The target is the putative RNase MJ1380 from Methanocaldococcus jannaschii.

Target sequence: MSKRDVKAFLYDILESANDVIEFTKDIDYNEFINNKMIRYAVIRALEIIGEASRYINNDFREKFPNVPWKEMVGLRNILIHKYFGIDYILLWKIVKEDVPKIKKEVEIV

Starting antibody Fv, with VH and VL each numbered sequentially: VH: EVQLVQSGAEVKKPGASVKVSCKASGYDFTRYDIHWVRQAPGQGLEWIGYISPSNGQTTYARKFQGRVTMTADTSTSTVYMELSSLRSEDTAVYYCARPNGPFGLAFEYWGQGTLVTVSS VL: DVQVTQSPSSLSASVGDRVTITCRSSQSIDPDDPGNSLSWYLHKPGKAPQLLIYEVSTRDSGVPDRFSGSGSGTDFTLTISSLQPEDFATYYCQQSYFGTSTFGQGTKVEIK

Predicted starting complex, target first:
Amino acid sequence: MSKRDVKAFLYDILESANDVIEFTKDIDYNEFINNKMIRYAVIRALEIIGEASRYINNDFREKFPNVPWKEMVGLRNILIHKYFGIDYILLWKIVKEDVPKIKKEVEIV
Amino acid sequence: EVQLVQSGAEVKKPGASVKVSCKASGYDFTRYDIHWVRQAPGQGLEWIGYISPSNGQTTYARKFQGRVTMTADTSTSTVYMELSSLRSEDTAVYYCARPNGPFGLAFEYWGQGTLVTVSS
Amino acid sequence: DVQVTQSPSSLSASVGDRVTITCRSSQSIDPDDPGNSLSWYLHKPGKAPQLLIYEVSTRDSGVPDRFSGSGSGTDFTLTISSLQPEDFATYYCQQSYFGTSTFGQGTKVEIK
């Protein structure tokens, strides 16, 4: 895996985090659960965060231990892990609580 | 600090049921699944299944379907695993475990284990 | 059903030795596909298992860099570059596949 490509993966993470924030900034949970287009866009953005995070090697991750790398990598599994039903209450928590933290910590990298 | 604290050892007769508890602390209980894994004497680790505490969703290994029931009580941050129709080969140490992320696939935190002995 | 086999089942080694343990799956799992993962654990009697490696090659926090993981397809390897006294234990691989998990049967590493 190219170590010079880390910047590209970091930008993908940041862009996707910003998309999640933008897609959900003016809505509440009830609006979220009733808008399939926003839910699909959010899920895909979260999966991109997870996919991009996998390409950032262990040595790089150790330099920035405040970034929640383990939690981010797991995001790629949203649809497969919850095959028989997506937990939208959990998804909303991730959107409102975890994504802003991901953005904050990755920006400083 | 993430902790998973399990209930104490049990001795049961064949045909009975056992219910093992796992109390979680140090993190938001509803964000992470809880998995159950056991180890019989002289054997390796065996995955039993998991529960998602936020909505009660479960997935069980085929071997245990029909005999295992997992439940969660969010008011006490506790999951339960009940295994029915016990046999001597169910004698094992039972562990609860938490993944390394909300959708993580590796088990980062483990309970101390609960010995269940099934004997006539 | 996916079957996961470790080899060897046991080995004897001395402090300082390089140790290699393999894990083979009956089905090809591509860790690049979502929902697929391969992890390694250390387990000592009377203690809970300890996560060493997740996502095939990523060390968990605090795991020494003498532990490394690699592999693809059906074949995966845990390597201990220089065995230490605290490394004598049983090692397990764990395959995750579409919401389910399977452990290998274990590899016991004993002091020679």

All structures and effects on binding here are computed predictions, plausible but not measured.

VH P102F replaces a CDR-H3 proline that rests against target Glu71. Is its effect on affinity enhancing, neutral or detrimental?

Result: Enhancing, by prediction, and this mutant becomes the template for further changes. Phe102 keeps the Glu71 contact and reaches target Leu75, Ile94 and Asp98, probably covering nonpolar surface that proline leaves open.

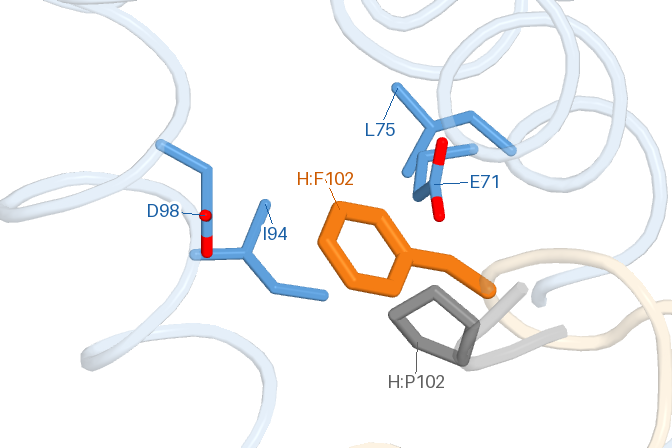
VH P102F, with the old side chain gray, the new one orange, and target Glu71, Leu75, Ile94 and Asp98 blue. Dashes in these pictures mark polar contacts in a single prediction; the text follows the consensus of the predictions, so the two can differ.

VH S54H replaces a CDR-H2 serine that hydrogen-bonds to target Asp87. What happens to binding?

Result: Predicted binding deteriorates, so the template stands. Histidine keeps the hydrogen bond and presses against target Asp87 and Leu90. Despite these added contacts, the site may suit a small side chain better.

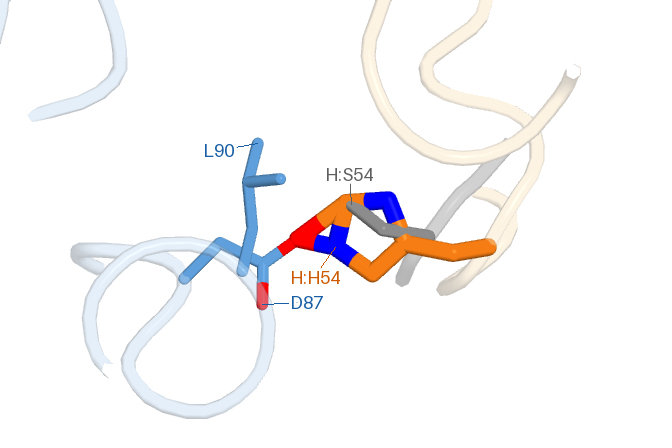
VH S54H beside target Asp87 and Leu90.

VH D33N removes the charge from a CDR-H1 aspartate that only grazes target His81. What is the impact on binding strength?

Result: Computed strength is essentially unaffected, and the template keeps aspartate. Asparagine merely brushes target Ile80, which suggests that neither residue contributes much.

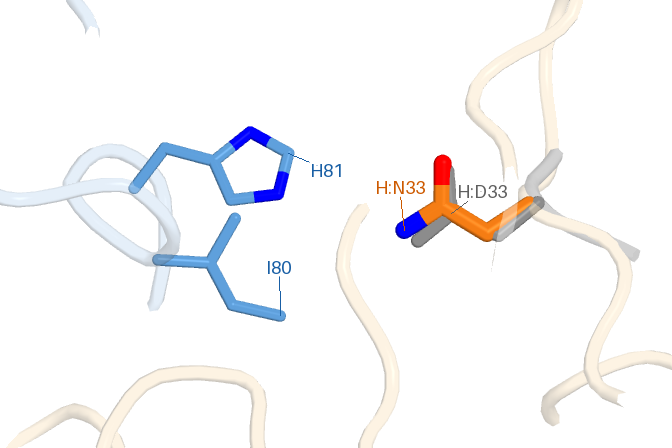
VH D33N near target Ile80 and His81.

VH S54I+F103L replaces both the serine bonded to target Asp87 and a CDR-H3 phenylalanine lying against target Gly74, Leu75, Asn77, Ile78, His81, Leu90 and Ile94. Would this strengthen the grip?

Result: No, the modelled grip is far weaker, and both changes are dropped. Ile54 touches target Asp87, Ile89 and Leu90 but loses the hydrogen bond. Leu103 retains a backbone hydrogen bond to Asn77 but no longer reaches Gly74, Leu75, Leu90 or Ile94. Either change, or both, could be responsible.

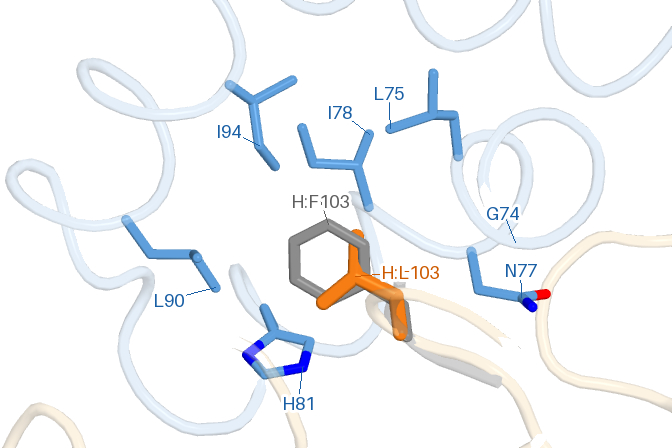
VH F103L among target Leu75, Asn77, Ile78, His81, Leu90 and Ile94.

VL R59N shortens a CDR-L2 arginine that scarcely meets target Asn58. For binding, is this an improvement or a regression?

Result: Neither; it is predicted to perform on par with the template, which stays. The new hydrogen bond to Asn58 involves backbone and may depend little on the side chain.

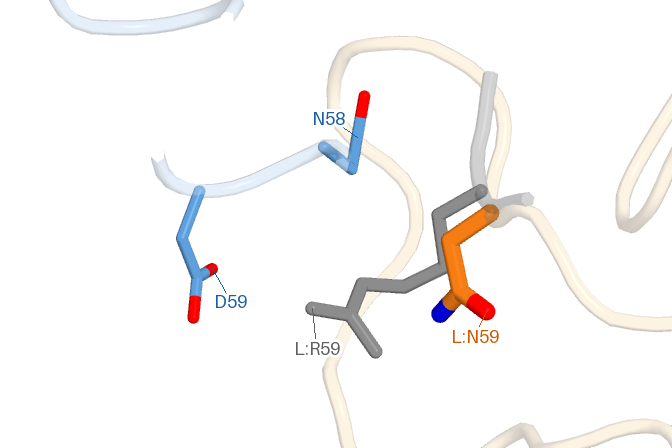
VL R59N beside target Asn58 and Asp59.

VH F103Y + VL F98D adds a hydroxyl to the ring lying against target Leu75, Ile78, His81, Leu90 and Ile94, and replaces a CDR-L3 phenylalanine with no stable target contact. Is the pair enhancing, neutral or detrimental?

Result: Enhancing for predicted affinity, and both changes enter the template. VH Tyr103 keeps the old ring's contacts except His81, while VL Asp98 lightly touches target Ile80 and Tyr83. The contacts do not explain the gain, and neither change can be credited alone.

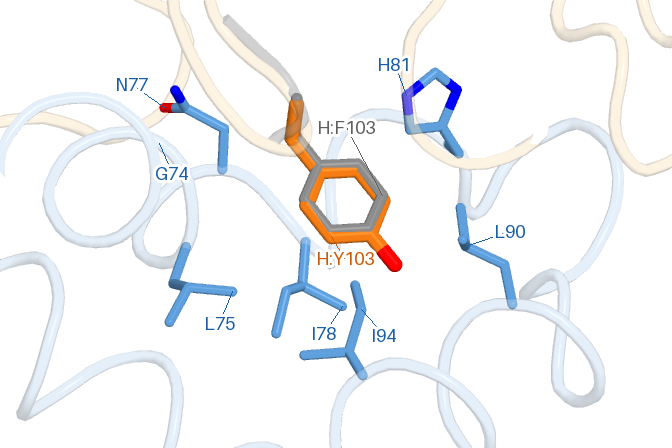
VH F103Y among target Leu75, Asn77, Ile78, His81, Leu90 and Ile94.

VH R31K replaces a CDR-H1 arginine that forms salt bridges with target Glu97 and Asp98 and lies against Leu90, Lys93 and Asp98. What happens to binding?

Result: Predicted binding improves, and the change is carried forward. Lysine preserves both salt bridges and the packing against Leu90 and Lys93. Its charge no longer sits close to that of Lys93, so reduced repulsion is a likely reason.

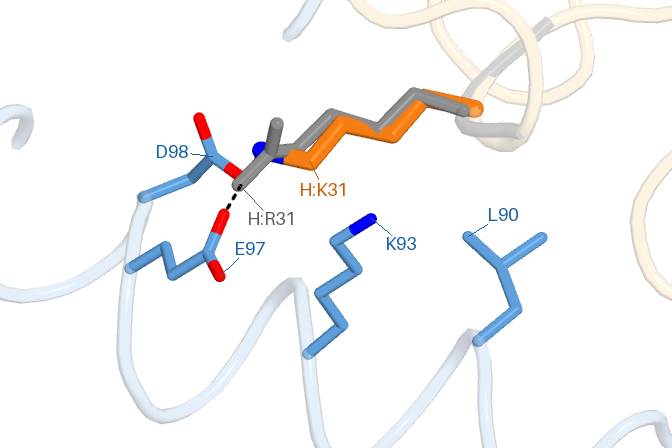
VH R31K with target Leu90, Lys93, Glu97 and Asp98.

VH S54R puts a long, positive side chain where serine hydrogen-bonds to target Asp87. How does binding strength respond?

Result: Computed strength decreases, and serine stays. Arginine forms a salt bridge with Asp87 and contacts target Ile89 and Leu90, but neighbouring VH Asn55 loses its contact with Asp87. As with histidine, accommodating the bulk may cost more than the new contacts return.

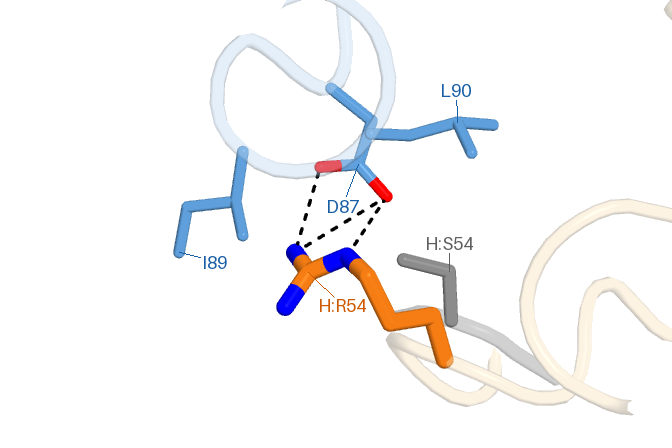
VH S54R beside target Asp87, Ile89 and Leu90.

VH F102K puts a charge in place of the ring that covers target Glu71, Leu75, Ile94 and Asp98. Would it tighten the grip?

Result: No, the predicted grip weakens greatly, so the template is unchanged. Lysine forms salt bridges with Glu71 and Asp98 but loses Leu75, and VH Tyr103 loses target Leu90. Charge pairing apparently cannot repay the lost nonpolar packing and the cost of stripping water from lysine.

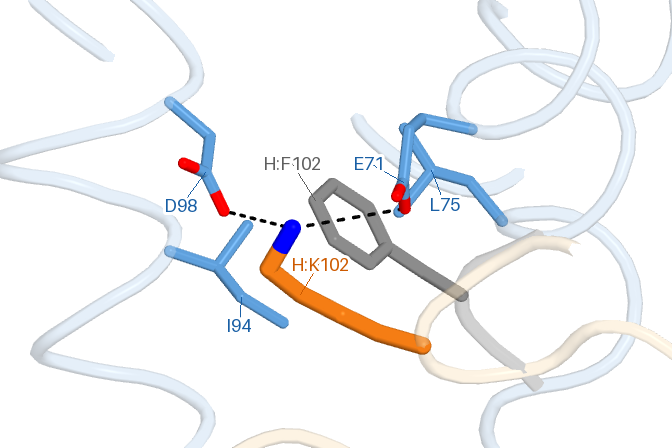
VH F102K with target Glu71, Leu75, Ile94 and Asp98.

VL T58L replaces a CDR-L2 threonine in marginal contact with target Arg61. Is this mutant an improvement or a regression?

Result: An improvement in modelled binding, and it becomes the template. Leucine settles against Arg61, plausibly along the hydrocarbon part of that side chain. Adjacent VL Ser57 also gains a backbone hydrogen bond to target Asn58.

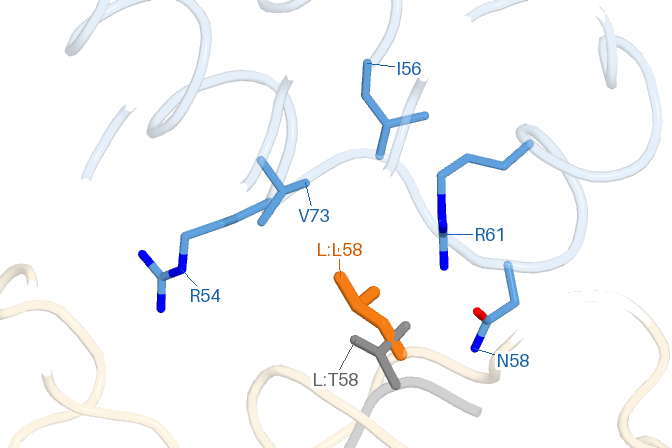
VL T58L near target Arg54, Ile56, Asn58, Arg61 and Val73.

VH F102L swaps the ring against target Glu71, Leu75, Ile94 and Asp98 for a branched aliphatic group. Is the effect enhancing, neutral or detrimental?

Result: Neutral for predicted affinity, and the template keeps phenylalanine. Leucine reaches the same residues and adds a backbone hydrogen bond to Glu71. Taken with proline and lysine, this suggests that nonpolar reach matters here more than aromaticity.

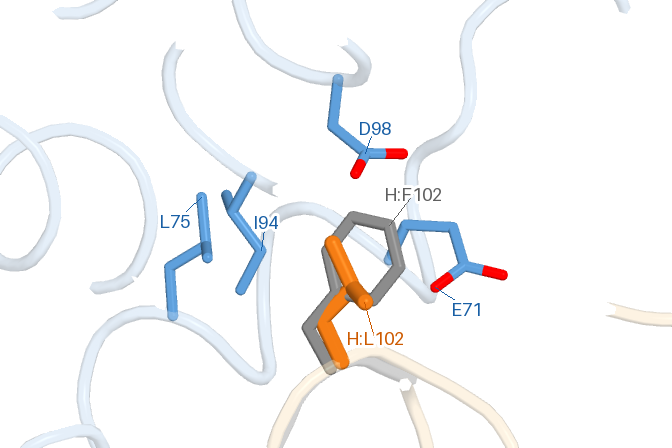
VH F102L with target Glu71, Leu75, Ile94 and Asp98.

VH L105F enlarges a CDR-H3 leucine that leans on target Asn77. What happens to binding?

Result: Binding is expected to stay level, and leucine remains. Phenylalanine contacts target His81 instead of Asn77, seemingly an even trade.

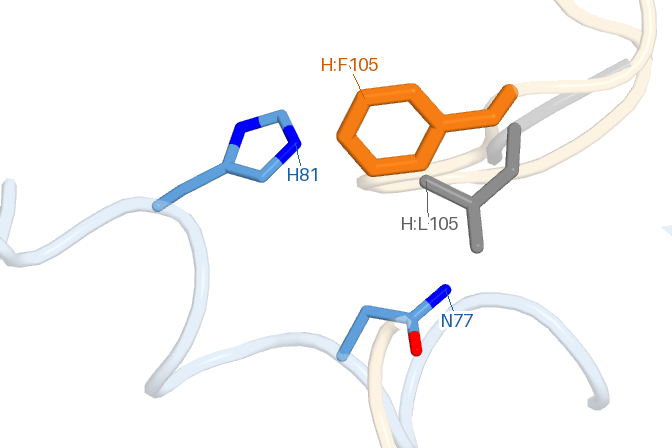
VH L105F near target Asn77 and His81.

VH Y103V shrinks the tyrosine that spans target Leu75, Asn77, Ile78, Leu90 and Ile94. What is the impact on binding strength?

Result: Predicted strength decreases, so tyrosine stays. Valine keeps Ile78 and the backbone hydrogen bond to Asn77 and picks up target His81, but loses Leu75, Leu90 and Ile94. Leucine misses those residues too, suggesting that it takes a ring's length to reach them.

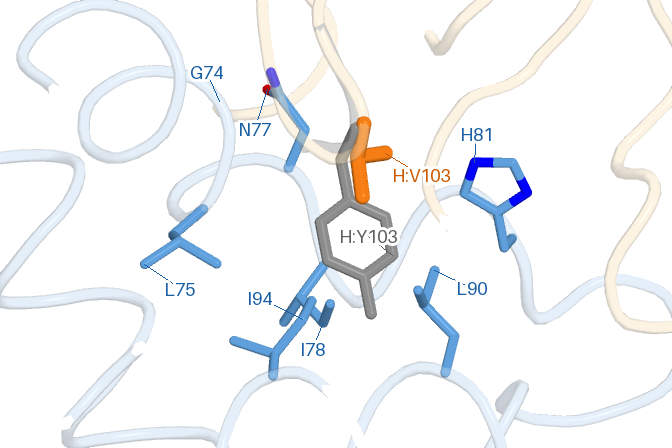
VH Y103V among target Leu75, Asn77, Ile78, His81, Leu90 and Ile94.

VH S54F + VL Y54Q replaces the serine bonded to target Asp87 and a framework tyrosine that hydrogen-bonds to target Arg61 and rests on Lys70. Would the pair strengthen the grip?

Result: No, the computed grip is much weaker, and neither change is kept. VH Phe54 contacts target Asp87 and Ile89 without the hydrogen bond, while VL Gln54 gives up Arg61 and Lys70 and just skims target Val73. The cost cannot be divided between the two changes.

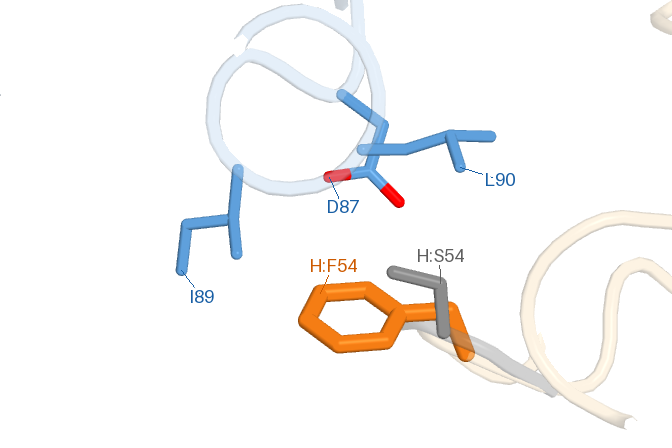
VH S54F beside target Asp87, Ile89 and Leu90.

VL R59K replaces an arginine that, in the current template, lies against target Asn58 with a backbone hydrogen bond and forms salt bridges with target Asp59 and Glu62. Is it an improvement or a regression?

Result: Neither; predicted binding is comparable, and the template stands. Lysine keeps the Asn58 and Glu62 interactions but loses Asp59, so that bridge appears to add little.

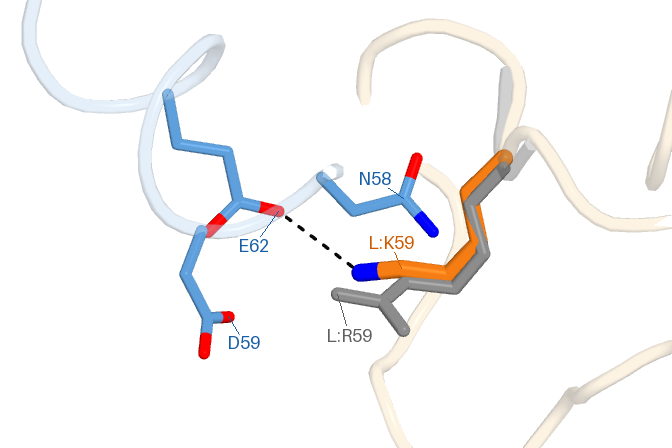
VL R59K with target Asn58, Asp59 and Glu62.

VL R59W puts an uncharged aromatic group where arginine engages target Asn58, Asp59 and Glu62. Is this enhancing, neutral or detrimental?

Result: Neutral for modelled affinity, and arginine is retained. Tryptophan loses both salt bridges but keeps the backbone hydrogen bond and lies against Asn58 and Glu62. Every replacement tried here makes that backbone bond, which may explain the tolerance.

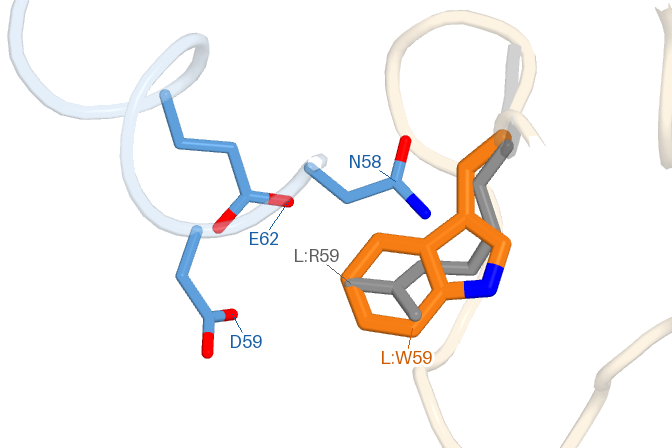
VL R59W with target Asn58, Asp59 and Glu62.

The best design overall carries VH R31K+P102F+F103Y and VL T58L+F98D. It is predicted to bind far better than the starting antibody, with a confidently modelled interface.

Final sequence: VH: EVQLVQSGAEVKKPGASVKVSCKASGYDFTKYDIHWVRQAPGQGLEWIGYISPSNGQTTYARKFQGRVTMTADTSTSTVYMELSSLRSEDTAVYYCARPNGFYGLAFEYWGQGTLVTVSS VL: DVQVTQSPSSLSASVGDRVTITCRSSQSIDPDDPGNSLSWYLHKPGKAPQLLIYEVSLRDSGVPDRFSGSGSGTDFTLTISSLQPEDFATYYCQQSYDGTSTFGQGTKVEIK

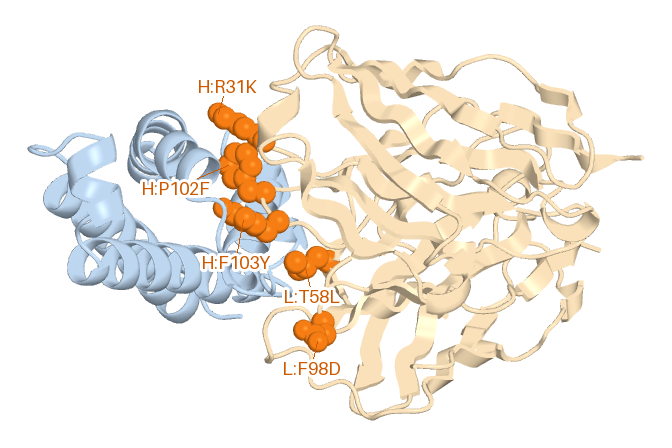
The final complex, with the target pale blue, the binder pale orange and the changed side chains as orange spheres.

Against this target, the predictions favor a CDR-H3 that covers the nonpolar patch of target Leu75, Ile78, Leu90 and Ile94. That means a sizeable hydrophobic residue at VH 102, either phenylalanine or leucine, and an aromatic ring at VH 103, where the best design has tyrosine together with VL Asp98.

Around this core, they favor lysine at VH 31 to pair with target Glu97 and Asp98, a small hydrogen-bonding serine at VH 54 facing target Asp87, and leucine at VL 58 against target Arg61. The best design also retains VL Tyr54 and acidic partners for the target's basic residues: VL Asp32 and Glu55 near Arg54 and Arg76, and VL Asp60 and VH Glu108 near Lys70. VH 33, VH 105 and VL 59 tolerate the changes tried without benefit.

The predictions argue against bulk at VH 54, a short side chain at VH 103 and lysine at VH 102, even when the change brings new contacts or salt bridges.